Engineer: The target is a DNA-binding XRE family transcriptional regulator from Gammaproteobacteria.

Target sequence: MKGSEFYKLMKDNGYNQTTLAVRWGVVRQTIASMCKAEKVDPLYTDAIKAIAFEKQATQLMSVVNLFNSNSEKS

Starting minibinder: MSLDDLFARLRARVARGDPGDADEIREIAEEIYAKMGPLFDEADRVLRRIRRAPRGERRPLRRQHRRLIRALERYARKAPEARALIEELARR

A model of the two together, with the target as the first chain:
């Protein structure tokens, strides 16, 4: 994964360099270096994919909750 | 009940198209989320542990992390399909 692709996934999932660094327990500069890299370490490629998968699960719950709200009308 | 079974049950109930199944659909989806949450938390913990691990321990931890990510990917691919079916049902 190129650093530019990593950066796009990070932003698309609602993170910036500061908030992602907090989540992963690294300094912001470590994330900034990944965003500029020619190739991101596969470990962090997998880690950003896990964040995307988490968003998919959250989105499923949001739709289920909305569906249940509409069904409460008798 | 496994995540595979839960997703299969969710799809089956949504495919019936009965608005009266709304509580059951919510209960299944909540159980899916409850089982996936610890996997996301474990992936974060393993990632942090790799950073601090001695070199001899990093390869097993990287394999563990990869297994967690592959499991999450398998289940996350099912979520958009289920979401689309629920959205269609809600429009009726």
């Amino acid at each position: 994964m190129k650093g530019s692709e990593f950066y796009k996934l990070m932003k698309d999932n609602g993170y910036n360099q500061t908030t992602l660094a907090v989540r992963w327990g690294v300094v912001r500069q470590t994330i900034a270096s990944m965003c500029k890299a020619e190739k991101v370490d596969p470990l962090y490629t997998d880690a950003i994919k896990a964040i995307a998968f988490e968003k998919q699960a959250t989105q499923l719950m949001s739709v289920v909750n909305l569906f249940n709200s509409n069904s409460e009308k008798s | 009940m496994s995540l595979d079974d839960l997703f299969a049950r969710l799809r089956a109930r949504v495919a019936r198209g009965d608005p009266g199944d709304a509580d059951e659909i919510r209960e299944i989806a909540e159980e899916i989320y409850a089982k996936m949450g610890p996997l996301f938390d474990e992936a974060d913990r393993v990632l942090r542990r790799i950073r601090r691990a001695p070199r001899g321990e990093r390869r097993p931890l990287r394999r563990q992390h990869r297994r967690l990510i592959r499991a999450l990917e398998r289940y996350a691919r099912k979520a958009p399909e289920a979401r689309a079916l629920i959205e269609e049902l809600a429009r009726r």

Analyst: All structures and binding outcomes here are computed predictions, not measurements.

Engineer: What happens with F40L and D44A together in the binder's second helix?

Analyst: Predicted affinity is about the same, so the starting design remains the parent. Binder F40 lies against target F53 and E54, while the smaller leucine keeps E54 and trades F53 for A50. D44A removes a salt bridge to target R23. Neither original side chain seems essential, though new contacts from binder I25 to target V64 and F67 may offset a cost.

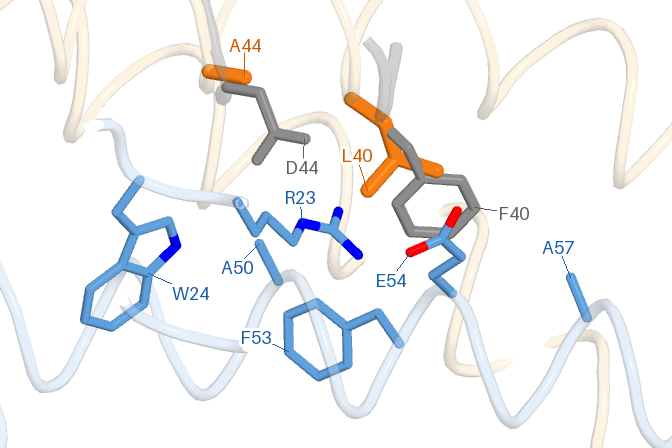
F40L and D44A near target R23, A50, F53 and E54, with old side chains gray, new ones orange and target residues blue. Dashes in these pictures mark polar contacts in a single prediction; the text follows the consensus of the predictions, so the two can differ.

Engineer: And L89Y, toward the end of the third helix?

Analyst: It ranks level with the parent and is set aside. Leucine and tyrosine both rest on target F67, and the aromatic ring and its hydroxyl find no additional partner.

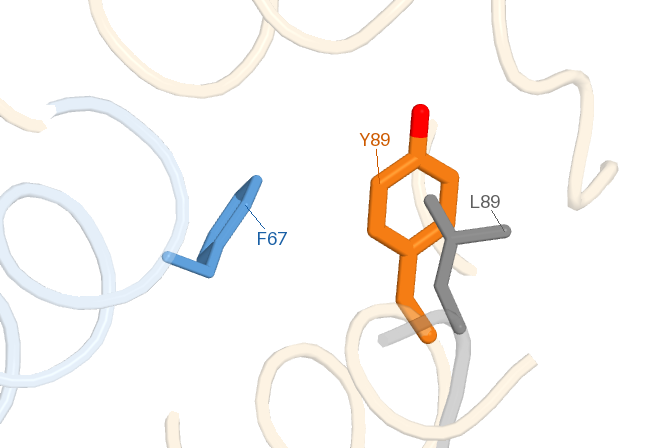
L89Y beside target F67.

Engineer: What does A29S do in the second helix?

Analyst: Predicted affinity hardly moves, and the parent stays. Serine touches target M61 and V64 just as alanine does. It is probably small enough to fit, but these nonpolar neighbors offer its hydroxyl little.

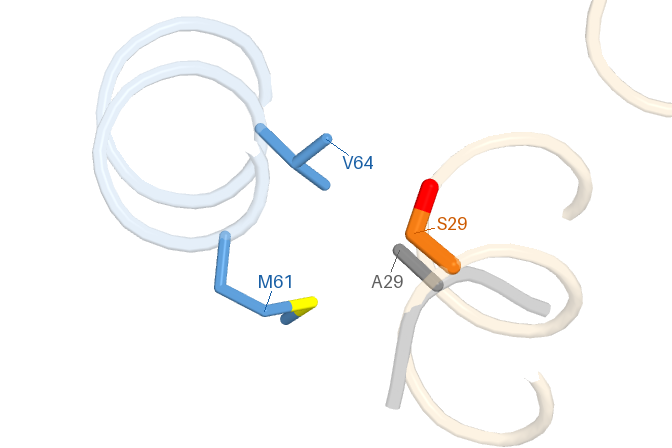
A29S with target M61 and V64.

Engineer: How does R51Q fare, farther along that helix?

Analyst: It ranks higher and becomes the parent. The arginine hydrogen-bonds to the backbone of target G25 and leans on V26 in a loop. Glutamine bonds instead to the backbone of target W24 and to Y44. Its shorter, neutral amide can both donate and accept hydrogen bonds, which may suit the space between those residues.

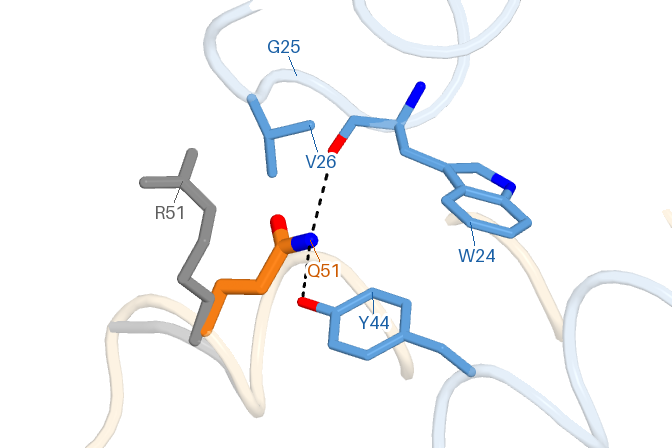
R51Q among target W24, G25, V26 and Y44.

Engineer: What about E30G with I86A?

Analyst: Predicted affinity is lower, so both are dropped. In the third helix, binder I86 covers target V63, V64 and F67, whereas alanine reaches only F67. Binder E30 only grazes target M61, and glycine has no lasting contact. The hydrogen bond between the backbone at binder A22 and target N68 also disappears. Lost hydrophobic packing is a plausible cause, but glycine could also weaken the second helix, and the two effects can't be separated.

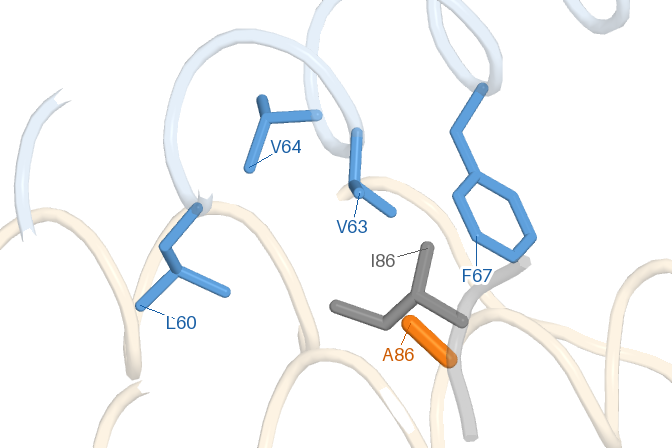
I86A facing target V63, V64 and F67.

Engineer: Suppose the changes are A22M and R62M.

Analyst: That candidate ranks lower, and the parent holds. Early in the second helix, methionine 22 touches target F67, N68 and S71 but lacks alanine's backbone hydrogen bond to N68. In the third helix, R62 loses both its salt bridge to target D41 and its packing against L43, leaving that methionine without a steady partner. Giving up either polar link could be responsible.

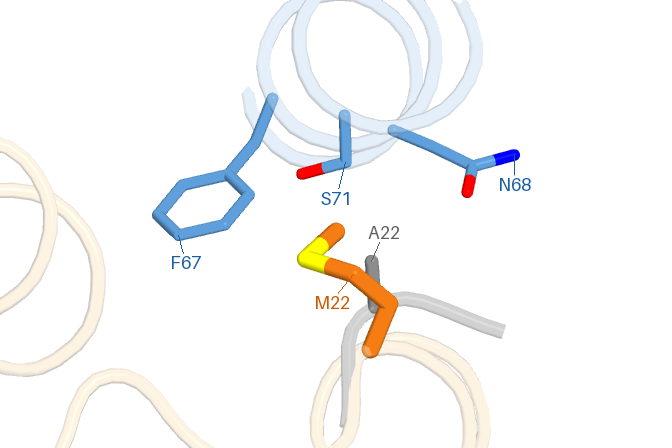
A22M next to target F67, N68 and S71.

Engineer: Where do P19Y and L47H leave the design?

Analyst: With a much lower predicted affinity, so neither is kept. Binder P19, in a loop, just brushes target S71, and tyrosine makes no stable contact. In the second helix, L47 sits against target W24, L43 and Y44. Histidine keeps those neighbors, but its polar ring may be a poor match for so hydrophobic a patch. The bond from binder A22 to target N68 is lost as well, near the loop change, so the histidine can't take all the blame.

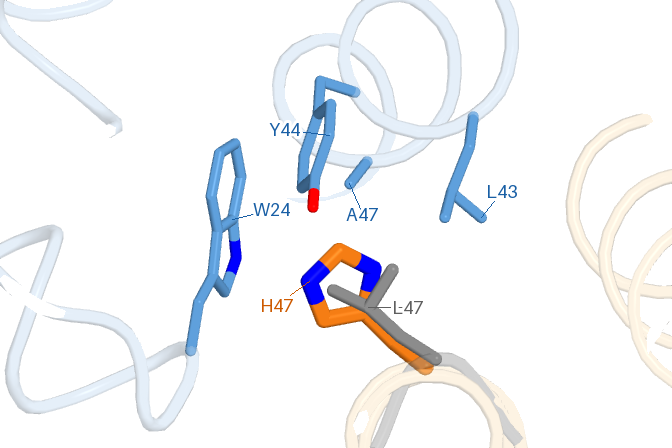
L47H against target W24, L43 and Y44.

Engineer: What is the effect of R26L in the second helix?

Analyst: The ranking is essentially unchanged, and the parent stays. Leucine packs against target V64 and N68 as arginine does, although binder A29 loses target M61. Arginine may contribute here mainly through its hydrocarbon stem, which leucine can imitate.

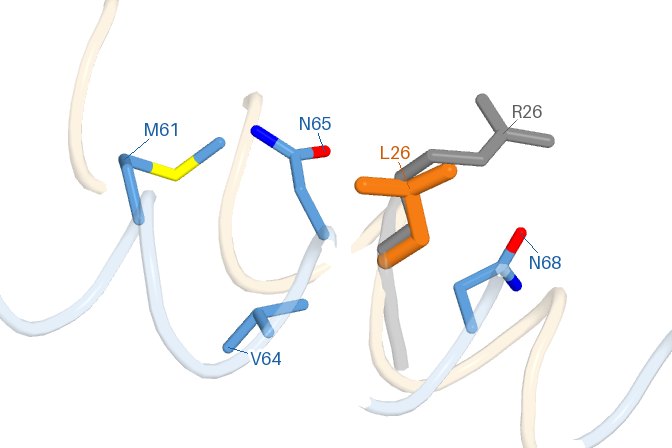
R26L with target V64 and N68.

Engineer: How about P19R together with A90M?

Analyst: Predicted affinity is higher, and this candidate is the new parent. Where proline only skims target S71, arginine reaches from the loop to F67. At the end of the third helix, alanine has little contact with target F67, but methionine lies across both L66 and F67. The longer side chains seem to enclose this hydrophobic surface more fully, though their individual shares are unknown.

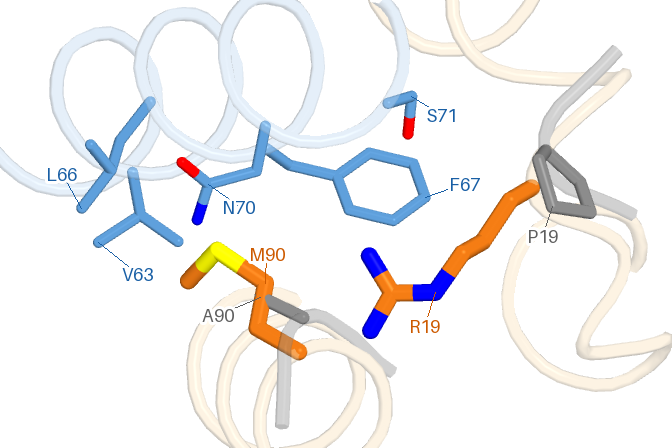
A90M and P19R around target L66, F67 and S71.

Engineer: And I25M, in the second helix?

Analyst: It ranks lower, so isoleucine stays. Binder I25 spans target V64 and F67, while methionine holds only F67. Nearby, binder A22 loses target F67, and binder R26 loses target V64 and N68. The branched, stiffer isoleucine may brace this stretch better than a flexible chain does.

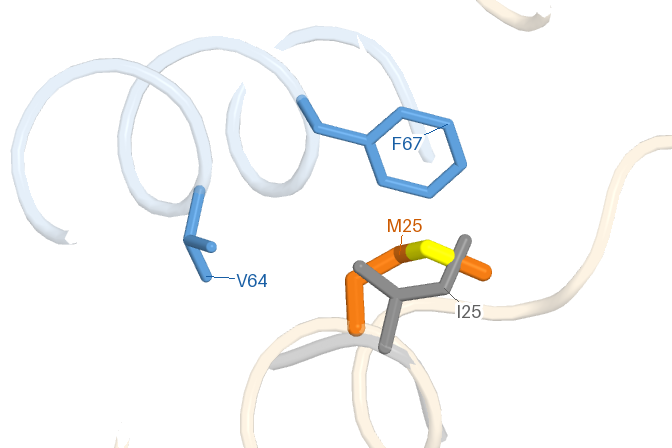
I25M beside target V64 and F67.

Engineer: What does I86L do?

Analyst: Predicted affinity is similar, and the parent is retained. Leucine keeps isoleucine's contacts with target V63 and F67 and adds V64. The two are equally large and hydrophobic, and the extra contact brings no evident benefit.

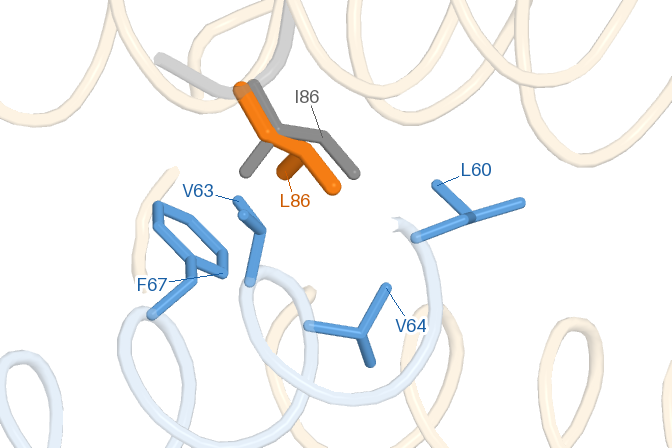
I86L against target V63, V64 and F67.

Engineer: What comes of D23G, near the start of the second helix?

Analyst: It ranks about equally and isn't carried forward. The aspartate has only marginal contact with target N68, whereas glycine gains a backbone hydrogen bond to it. Glycine's cost in helix stability might cancel that gain.

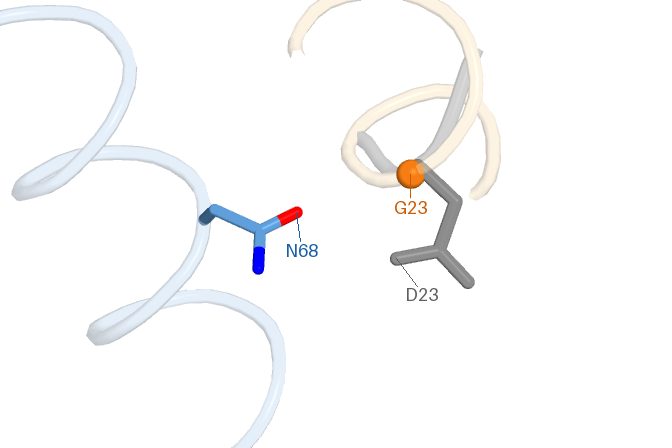
D23G near target N68.

Engineer: And if the change is L89F?

Analyst: Predicted affinity is lower, so leucine remains. Phenylalanine still touches target F67, but binder R19, A22 and I25 lose contacts with target F67, N68 and V64, respectively. Tyrosine is tolerated here in the earlier parent, so an aromatic ring isn't inherently bad. With R19 and M90 now around the same target residue, there may be less room for one.

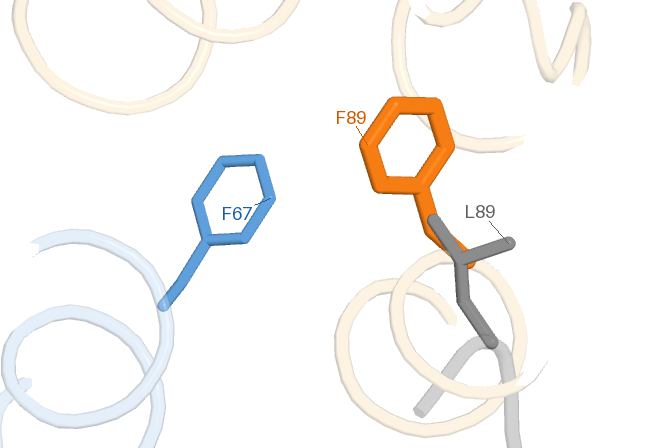
L89F beside target F67.

Engineer: What happens with P80R in the third helix?

Analyst: This candidate ranks higher and takes over as the parent. Both residues pack against target Q56, and a neighboring contact with Q56 merely passes from binder A79 to A76. The contacts don't explain the gain. Proline lacks the backbone NH that helical hydrogen bonding needs, so replacing it may make the helix more regular.

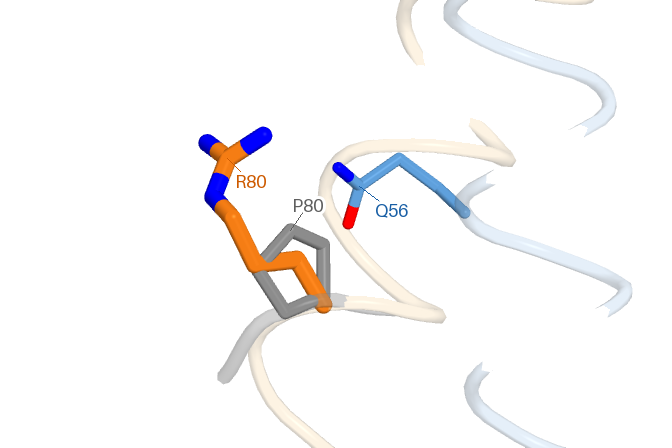
P80R next to target Q56.

Engineer: How do R26L and I86L behave in combination on this parent?

Analyst: Predicted affinity is lower, and the pair is dropped. Leucine 26 keeps target V64 but loses N68, while leucine 86 keeps target V63 and exchanges F67 for V64. The bond from binder A22 to target N68 goes too, as does the contact of binder L10 with target L60. Binder R80 gains a hydrogen bond to target Q56, apparently not enough to compensate. Each change is neutral alone in an earlier parent, so either the pairing or the new background may matter.

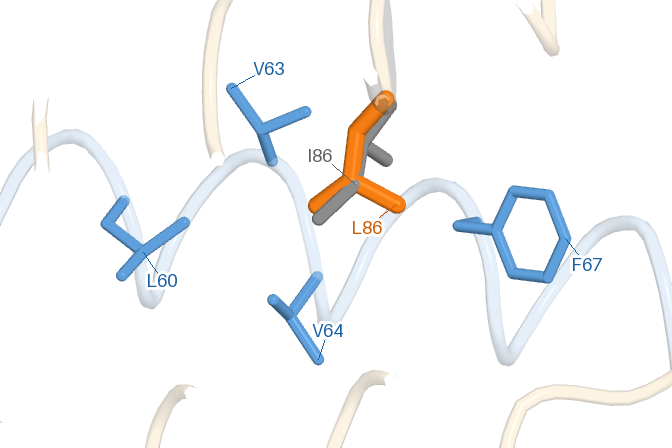
I86L among target L60, V63, V64 and F67.

Engineer: What about E30R?

Analyst: There is no clear change in rank, so the parent stands. Arginine packs against target M61, which glutamate scarcely reaches. Neither forms a salt bridge to the target, which may be why reversing the charge matters so little.

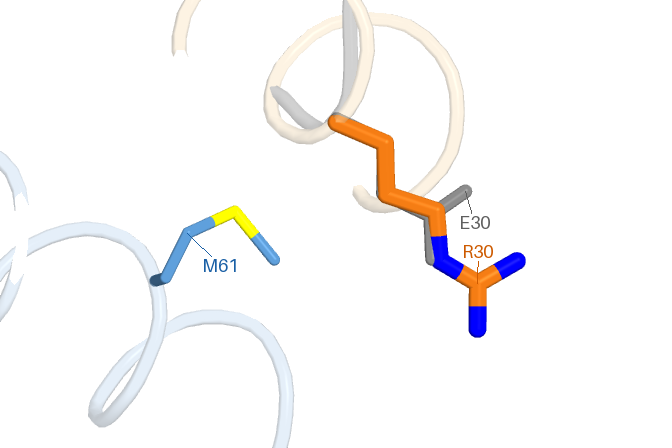
E30R beside target M61.

Engineer: And I86L by itself on the current parent?

Analyst: It ranks lower, so isoleucine is kept. Leucine again adds target V64 to V63 and F67, and binder R26 gains a hydrogen bond to target N65. However, R26 loses its packing on target N68, binder A22 loses its bond to N68, and binder L10 leaves target L60. Since the same change is neutral before P80R, a remodeled third helix may be less forgiving of side-chain shape. It could also account for the paired candidate's decline without R26L.

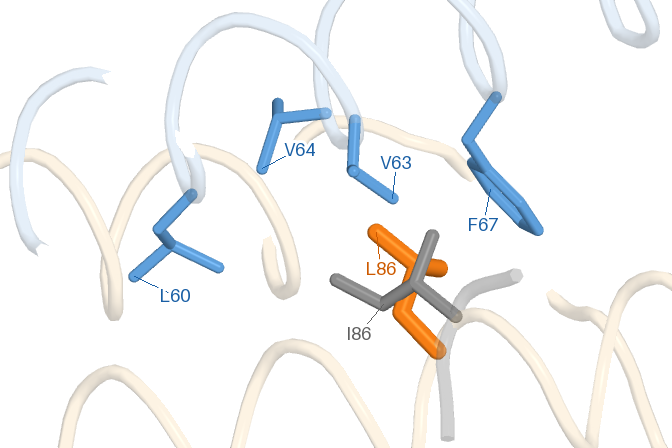
I86L facing target L60, V63, V64 and F67.

Engineer: Which design is best overall?

Analyst: The one carrying R51Q, P19R, A90M and P80R. It ranks far higher than the start, and its interface is predicted with confidence.

Final sequence: MSLDDLFARLRARVARGDRGDADEIREIAEEIYAKMGPLFDEADRVLRRIQRAPRGERRPLRRQHRRLIRALERYARKAREARALIEELMRR

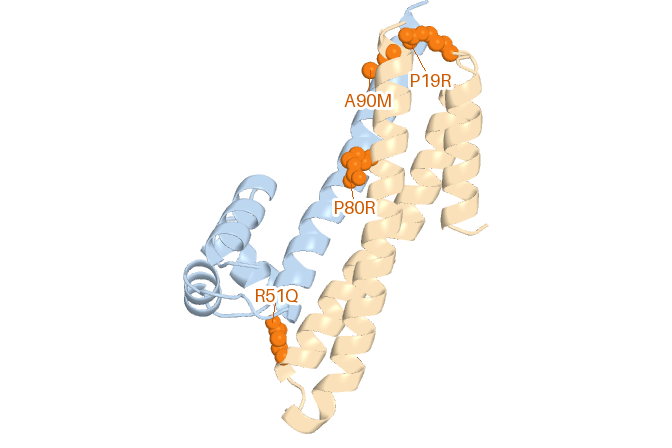
The whole final complex, with the target pale blue, the binder pale orange and side chains that differ from the start as orange spheres.

Engineer: What does this target want from a binder?

Analyst: The predictions favor close nonpolar coverage of target V63, V64, L66 and F67. That means isoleucine at binder positions 25 and 86, leucine at 89, and the long R19 and M90 as a pair. Beside them, binder A22 makes a backbone hydrogen bond to target N68 that many lower-ranking candidates lack.

At the other end, they favor leucine at binder 47 against target W24, L43 and Y44, and glutamine at 51 bonding to target W24 and Y44. Binder R62 pairs with target D41, though its value is never isolated. In between, arginine is preferred to proline at binder 80. Binder Y33 on target A57 and M61, R66 on target D46, and R83 on target Q59 also form the modeled interface but are never varied.

The changes to avoid are those that loosen or crowd the packing around target F67 and N68 and, less certainly, those that put a polar ring at binder 47 or remove the charge at 62. An extra contact alone doesn't ensure higher predicted affinity, and a change tolerated in one parent can rank lower in another.